# Substitutions in a minibinder against Arabidopsis SUMO2

The target is small ubiquitin-related modifier 2 (SUMO2) from Arabidopsis thaliana.

Target sequence: MSATPEEDKKPDQGAHINLKVKGQDGNEVFFRIKRSTQLKKLMNAYCDRQSVDFNSIAFLFDGRRLRAEQTPDELEMEDGDEIDAMLHQTGGGAKNGLKLFCF

Starting binder sequence: SEEEYRRLKAEFMRVAREAMKYAKEEETRQELMYLLYILGRAGRGDIEVFREVIEAFRRMPEGDIDGFIEKLREALRKMRRRQRERRRRNQ

The two are predicted to dock like this:
């Protein structure tokens, strides 16, 4: 068995991955992007499709807030990974966060 | 079981409310809130995540909310991997 390990984190291959964006309503939107592409493209497409303002949505991967300039390679995303899209709360009141526990 | 799920989710919700009291900075509160919301939507196939969060909070060193948040991220990552594995088997 031949083993020629290469680093899997090469950012320049242009390989595509499929990412799922899950909204708070359970809606799922699938995107296919290159690993080197800034997530801004996915974020803009999602917001356009949902007819919402770009600044009204927080995108999260593994619970971390995503920035538009980040790429799947930088975040080590894999094919089939999930991104959460949530209404972004602006302003400072601690009480605003408690609304998310109304289950 | 359904009863165990309901009990653990109720305990998770108590933990979530208490944990929010430790987050003094707005950025920390917001991050904690997002994580607890995502984890709180766990279904019956993911009951273990509630147990992991409850235990992490009970073992949290006093005032170490940042460490607790890291435990929440780990729990979410594990839950997502379990969900993917189940879908592949059930496809």
């Amino acid at each position: 068995m031949s083993a020629t390990p290469e680093e899997d984190k090469k950012p320049d291959q242009g390989a595509h991955i499929n990412l799922k964006v899950k909204g708070q309503d359970g809606n799922e939107v699938f995107f296919r992007i290159k690993r080197s592409t800034q997530l801004k493209k996915l974020m803009n497409a999602y917001c356009d499709r949902q007819s919402v303002d770009f600044n009204s949505i927080a995108f999260l991967f593994d619970g971390r807030r995503l920035r538009a300039e980040q790429t799947p390679d930088e975040l080590e995303m894999e094919d089939g990974d999930e991104i959460d899209a949530m209404l972004h709360q602006t302003g400072g009141g601690a009480k605003n966060g408690l609304k998310l526990f109304c289950f | 079981s359904e009863e165990e799920y309901r009990r653990l989710k109720a305990e998770f919700m108590r933990v979530a409310r208490e944990a929010m009291k430790y987050a003094k900075e707005e950025e920390t509160r917001q991050e904690l809130m997002y994580l607890l919301y995502i984890l709180g939507r766990a279904g019956r196939g993911d009951i273990e995540v509630f147990r992991e969060v409850i235990e992490a909070f009970r073992r949290m060193p006093e005032g170490d909310i940042d460490g607790f948040i890291e435990k929440l991220r780990e729990a979410l990552r594990k839950m997502r991997r379990r969900q993917r594995e189940r879908r592949r088997r059930n496809q």

Every structure and binding outcome described here is predicted by computer rather than measured.

## Design 1: L35S/L76T/R84N

In the starting binder, Leu35 rests on target Gly63 and Leu76 on target Asp62, while Arg84 has no lasting partner. Does L35S/L76T/R84N reduce binding to the target?

Result: No, predicted binding roughly holds. Ser35 and Thr76 only graze the target loop, but the binder shifts and its first helix reaches target Phe101 and Cys102, perhaps compensating. The starting design remains the current lead.

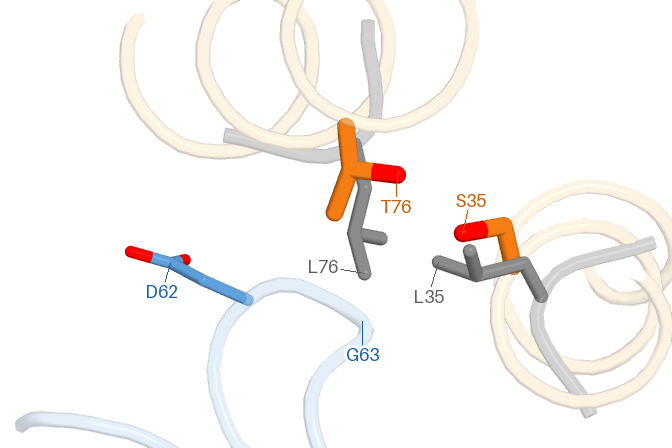
L35S and L76T beside target Asp62 and Gly63, with old side chains gray, new ones orange and target residues blue. Each close-up shows one of several predicted models, with close polar atoms joined by dashes; the description keeps to bonds found in a majority of the models.

## Design 2: E26P/M33S/Y34F

Binder Glu26 makes no stable contact, and Met33 touches target Leu100. Binder Tyr34 covers target Ala58, Leu60 and Met86 and hydrogen-bonds to His88. Could E26P/M33S/Y34F weaken the interaction?

Result: Unlikely; it is predicted to strengthen it, and this becomes the current lead. Binder Ser33 meets target Phe101. Phe34 keeps the nonpolar contacts without the hydrogen bond, suggesting the hydroxyl is dispensable, though no single substitution can be credited.

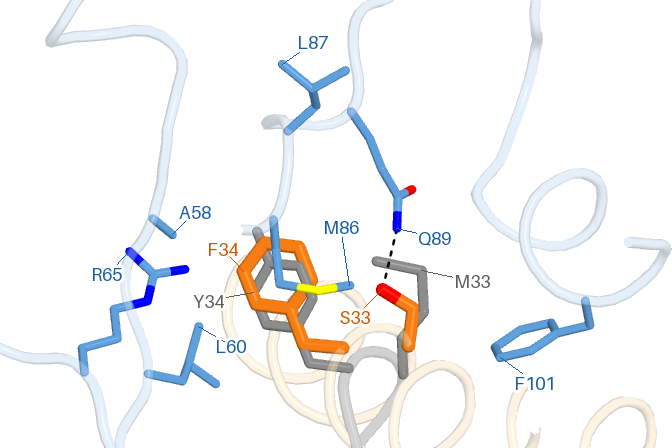
Y34F and M33S near target Ala58, Leu60, Met86 and Phe101.

## Design 3: S33Q/F34I

Binder Ser33 touches target Phe101, and Phe34 lies over target Ala58, Leu60 and Met86. Which better describes S33Q/F34I: a stronger binder than the current lead, or a weaker one?

Result: A weaker one, by prediction. Ile34 trades target Ala58 for Phe101, the binder moves, and its Tyr37 leaves target Gln24. Isoleucine's branching near the backbone may fit poorly, although Gln33 could also contribute.

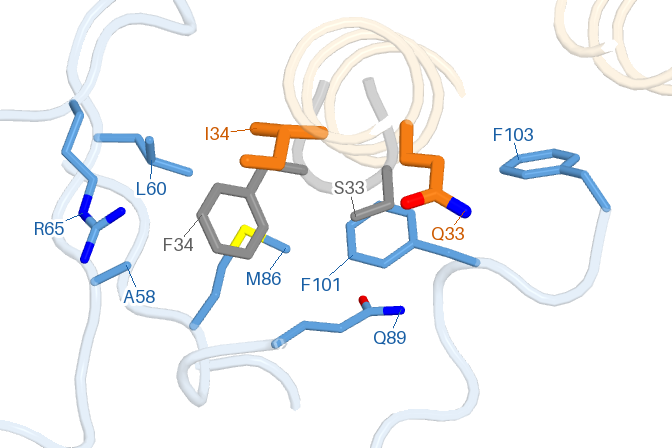
F34I and S33Q near target Ala58, Leu60, Met86 and Phe101.

## Design 4: R73Q

Arg73, in binder helix 4, hydrogen-bonds to the target's Gly63 backbone and lies against its positively charged Arg64. Does R73Q reduce binding?

Result: No, it increases predicted binding and is carried forward. Gln73 keeps the backbone bond and adds one to target Arg64, though binder Glu70 loses its salt bridge there. Replacing a repelling charge with a neutral polar group probably explains the gain.

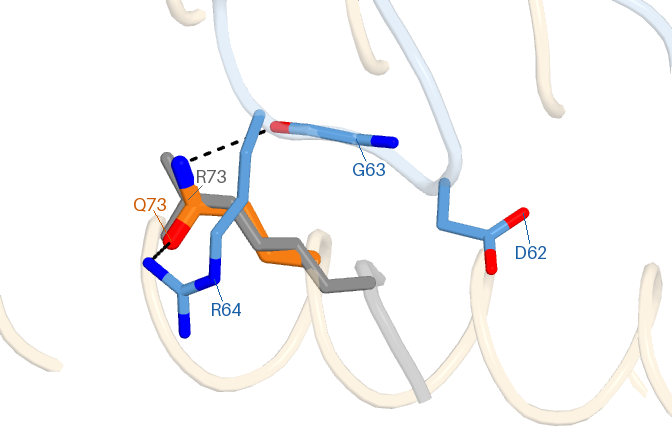
R73Q beside target Asp62, Gly63 and Arg64.

## Design 5: F34M/Y37M

In binder helix 2, Phe34 covers target Ala58, Leu60 and Met86. Its neighbor Tyr37 touches target Gln24, Met86 and Leu100 and hydrogen-bonds to the Gln24 backbone. Could F34M/Y37M weaken the interaction?

Result: Unlikely; the modelled interaction strengthens, making this the current lead. Met34 retains target Ala58 and Met86, Met37 adds target Phe101, and binder Arg41 takes over bonding to the Gln24 backbone. Flexible nonpolar chains may suit this surface, but their separate effects are unknown.

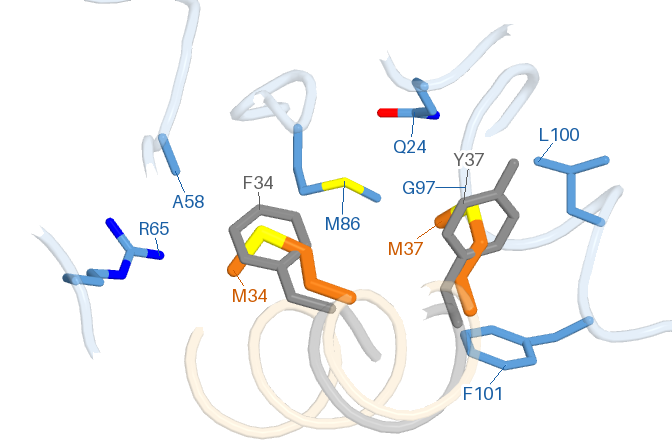
F34M and Y37M near target Gln24, Ala58, Met86 and Phe101.

## Design 6: Q30L

Binder Gln30 only brushes target His88 and Gln89. Is the Q30L variant a stronger binder than the current lead, or a weaker one?

Result: A weaker one is predicted. Leu30 settles against target His88 and Leu98, while binder Gln73 loses its bond to target Gly63. That distant loss may matter, but the contacts offer no clear explanation.

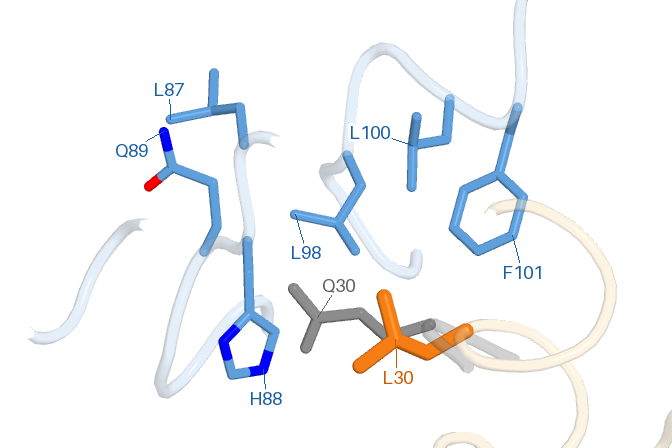
Q30L beside target His88, Gln89 and Leu98.

## Design 7: R41S

Arg41, in binder helix 2, hydrogen-bonds to the backbone of target Gly23 and Gln24 and forms a salt bridge with target Asp84. Does R41S reduce binding?

Result: Yes, it greatly reduces predicted binding. Ser41 merely skims target Lys22 and Phe103. Serine apparently lacks the reach and charge to engage both the backbone and the carboxylate.

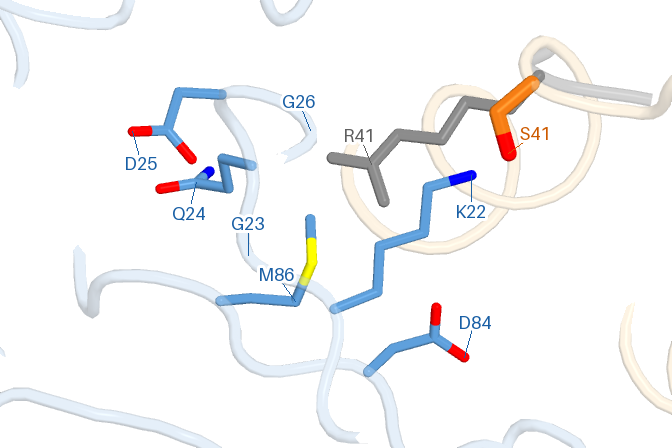
R41S near target Lys22, Gly23, Gln24 and Asp84.

## Design 8: M37H/R84K

Binder Met37 sits among target Gln24, Met86, Leu100 and Phe101, and binder Arg84 pairs with target Asp62 and Asp81. Could M37H/R84K weaken the interaction?

Result: Yes, it is predicted to weaken it. His37 bonds to the target's Gln24 backbone but loses Phe101, and Lys84 keeps only target Asp81. Either polarity in a greasy patch or lysine's narrower bonding ability could be responsible.

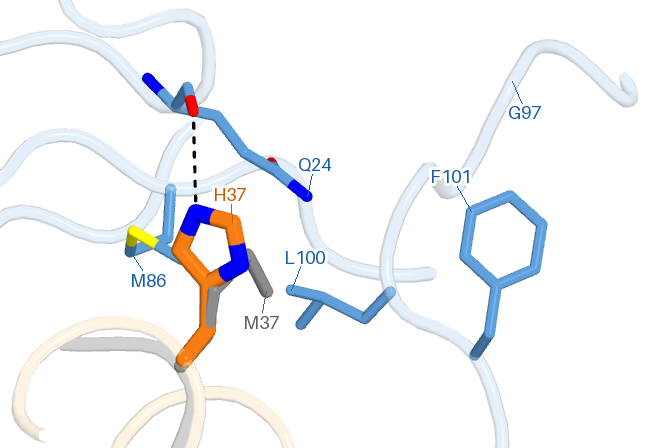
M37H among target Gln24, Met86, Leu100 and Phe101.

## Design 9: M20I/S33G/M34D

Binder Met20 and Ser33 lightly touch target Leu98 and Phe101, respectively, while binder Met34 rests on target Ala58 and Met86. Which better describes M20I/S33G/M34D: stronger than the current lead, or weaker?

Result: Far weaker, by prediction. Asp34 hydrogen-bonds to target His88, but the binder shifts and its Arg41 loses the bridge to target Asp84. A charge against nonpolar Met86 and a helix-loosening glycine are both plausible causes.

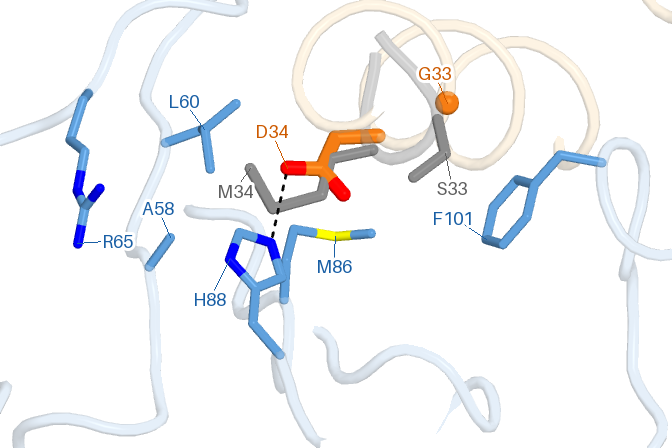
M34D and S33G near target Ala58, Met86, His88 and Phe101.

## Design 10: Q30S/R41T

Binder Gln30 grazes target His88 and Gln89, while binder Arg41 holds target Gly23, Gln24 and Asp84. Does Q30S/R41T reduce binding?

Result: Yes, computed binding falls sharply. The binder repositions, and Thr41 scarcely reaches target Lys22. Given R41S, losing arginine is probably the main cause.

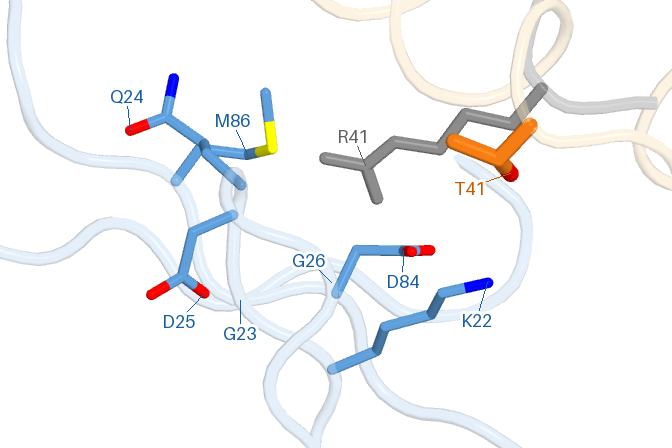
R41T near target Lys22, Gly23, Gln24 and Asp84.

## Design 11: Q73S/R80N

Binder Gln73 bonds to the target's Gly63 backbone. Farther along helix 4, Arg80 forms salt bridges with target Glu82 and Asp84. Could Q73S/R80N weaken the interaction?

Result: Yes, a large weakening is expected. Ser73 hardly reaches the target, and Asn80 offers only a hydrogen bond to target Asp62. Short, neutral side chains seem ill suited to this acidic surface, though the two effects cannot be separated.

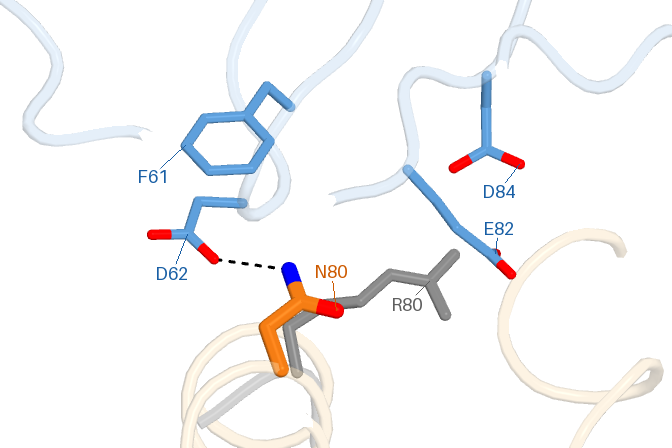
R80N near target Asp62, Glu82 and Asp84.

## Design 12: L35M/R80A

Binder Leu35 lies on target Gly63, and binder Arg80 engages target Asp62, Glu82 and Asp84. Is L35M/R80A a stronger binder than the current lead, or a weaker one?

Result: A much weaker one is predicted. No reliable bound arrangement emerges, so the new contacts are unknown. Alanine cannot form salt bridges, which makes it the likelier cause.

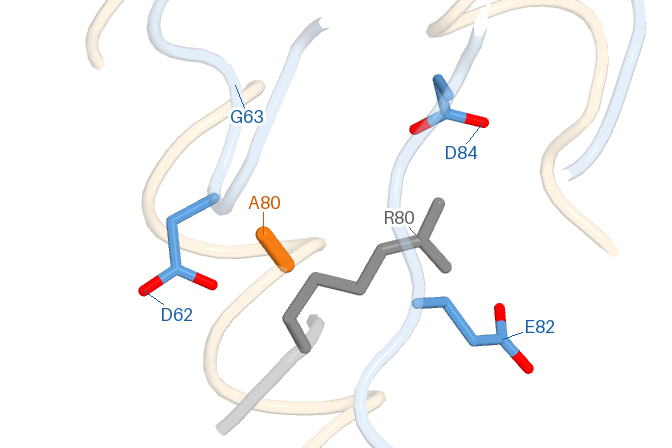
R80A with target Asp62, Glu82 and Asp84.

## Design 13: R41E/R80A

Binder Arg41 and Arg80 converge on target Asp84 from different helices. Does R41E/R80A reduce binding?

Result: Yes, predicted binding drops steeply, and the binder cannot be placed with confidence. Both positive charges are gone, and Glu41 may also repel target Asp84.

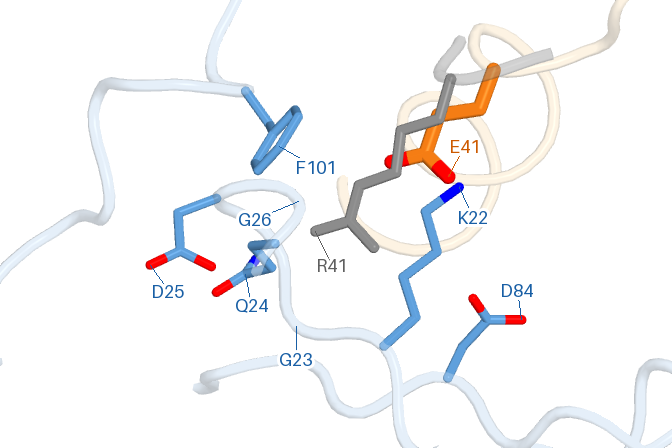
R41E with target Lys22, Gly23, Gln24 and Asp84.

## Design 14: M20F/E31P

Met20, in binder helix 1, brushes target Leu98, while Glu31, in helix 2, forms a salt bridge with target Arg65. Could M20F/E31P weaken the interaction?

Result: Yes, the modelled interaction is far weaker. Phe20 nestles against target Leu98 and Phe101, but Pro31 finds no partner and binder Arg41 loses target Gln24. Besides removing the salt bridge, proline may distort helix 2.

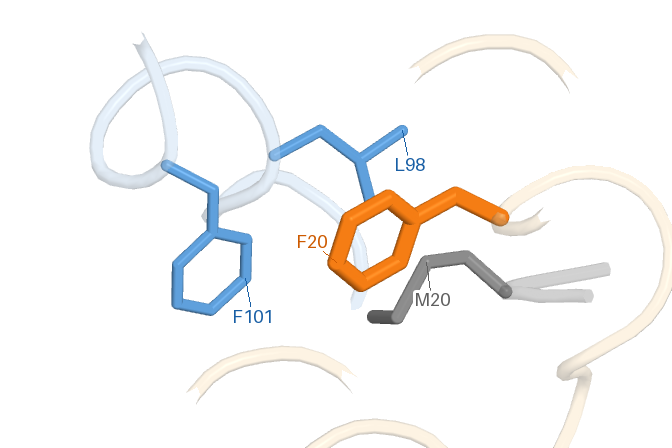
M20F beside target Leu98 and Phe101.

## Design 15: I38M/R80Y/R88N

Binder Ile38 sits on target Leu60, Asp84 and Met86. Binder Arg80 pairs with target Glu82 and Asp84, and Arg88 with target Glu78. Which better describes I38M/R80Y/R88N: stronger than the current lead, or weaker?

Result: Far weaker, by prediction, with a placement too uncertain to read contacts from. Removing arginines that face acidic residues is a plausible cause, though Met38 may also fit badly.

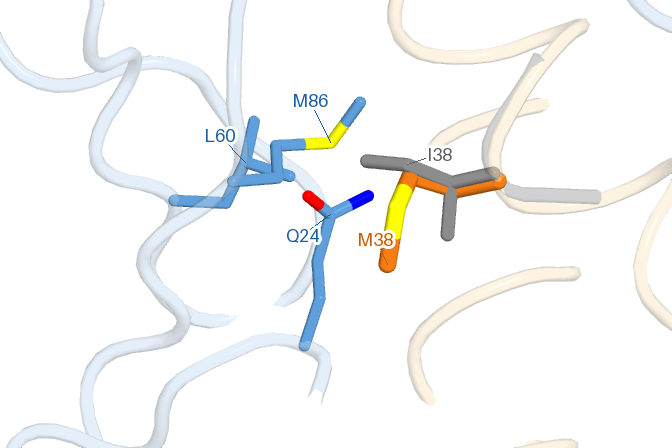
I38M near target Gln24, Leu60 and Met86, with the old binder overlaid on the new pose.

## Design 16: M37F/L76I

Binder Met37 contacts target Gln24, Met86, Leu100 and Phe101, and binder Leu76 rests on target Asp62 and Gly63. Does M37F/L76I reduce binding?

Result: No, it increases predicted binding, and this becomes the current lead. Both positions keep their partners, and binder Arg41 now leans on target Lys22. Phenylalanine may fill the nonpolar patch better, but Ile76 could equally contribute.

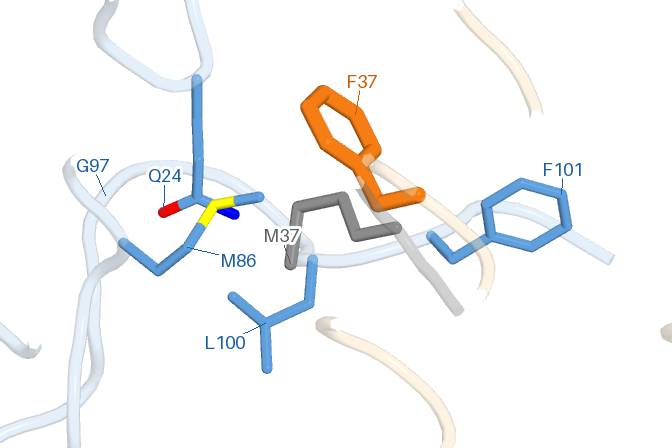
M37F among target Gln24, Met86, Leu100 and Phe101.

## What this target wants from a binder

Design 16 is the best overall and is predicted to bind far better than the start. It carries E26P/M33S/Y34M/Y37F/R73Q/L76I.

Final sequence: SEEEYRRLKAEFMRVAREAMKYAKEPETRQELSMLLFILGRAGRGDIEVFREVIEAFRRMPEGDIDGFIEKLQEAIRKMRRRQRERRRRNQ

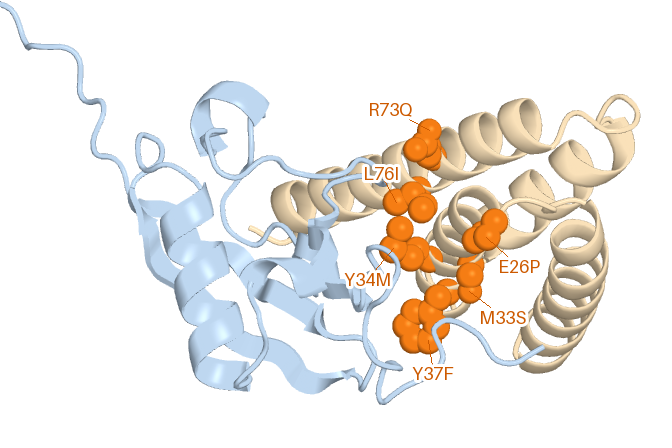
The final complex, with the target pale blue, the binder pale orange and side chains that differ from the start as orange spheres.

The predictions favor an interface carried by binder helices 2 and 4, with long, positive side chains facing the target's acidic residues. Binder Arg41 has the clearest support, linking target Asp84 to the Gly23 and Gln24 backbone. Binder Arg80 bridges target Glu82 and Asp84, and every design lacking it fares far worse, though each has other substitutions too. Beside target Arg64, however, binder position 73 does better with neutral glutamine than with arginine.

Around target Met86, Leu100 and Phe101, the predictions favor nonpolar side chains: the best binder has Met34, Phe37 and Ile38, although none is tested alone.

They argue against shortening binder Arg41 or Arg80, and against leucine at position 30. Combined substitutions also cast doubt on isoleucine or aspartate at 34, histidine at 37, and proline at 31 or glycine at 33 within helix 2.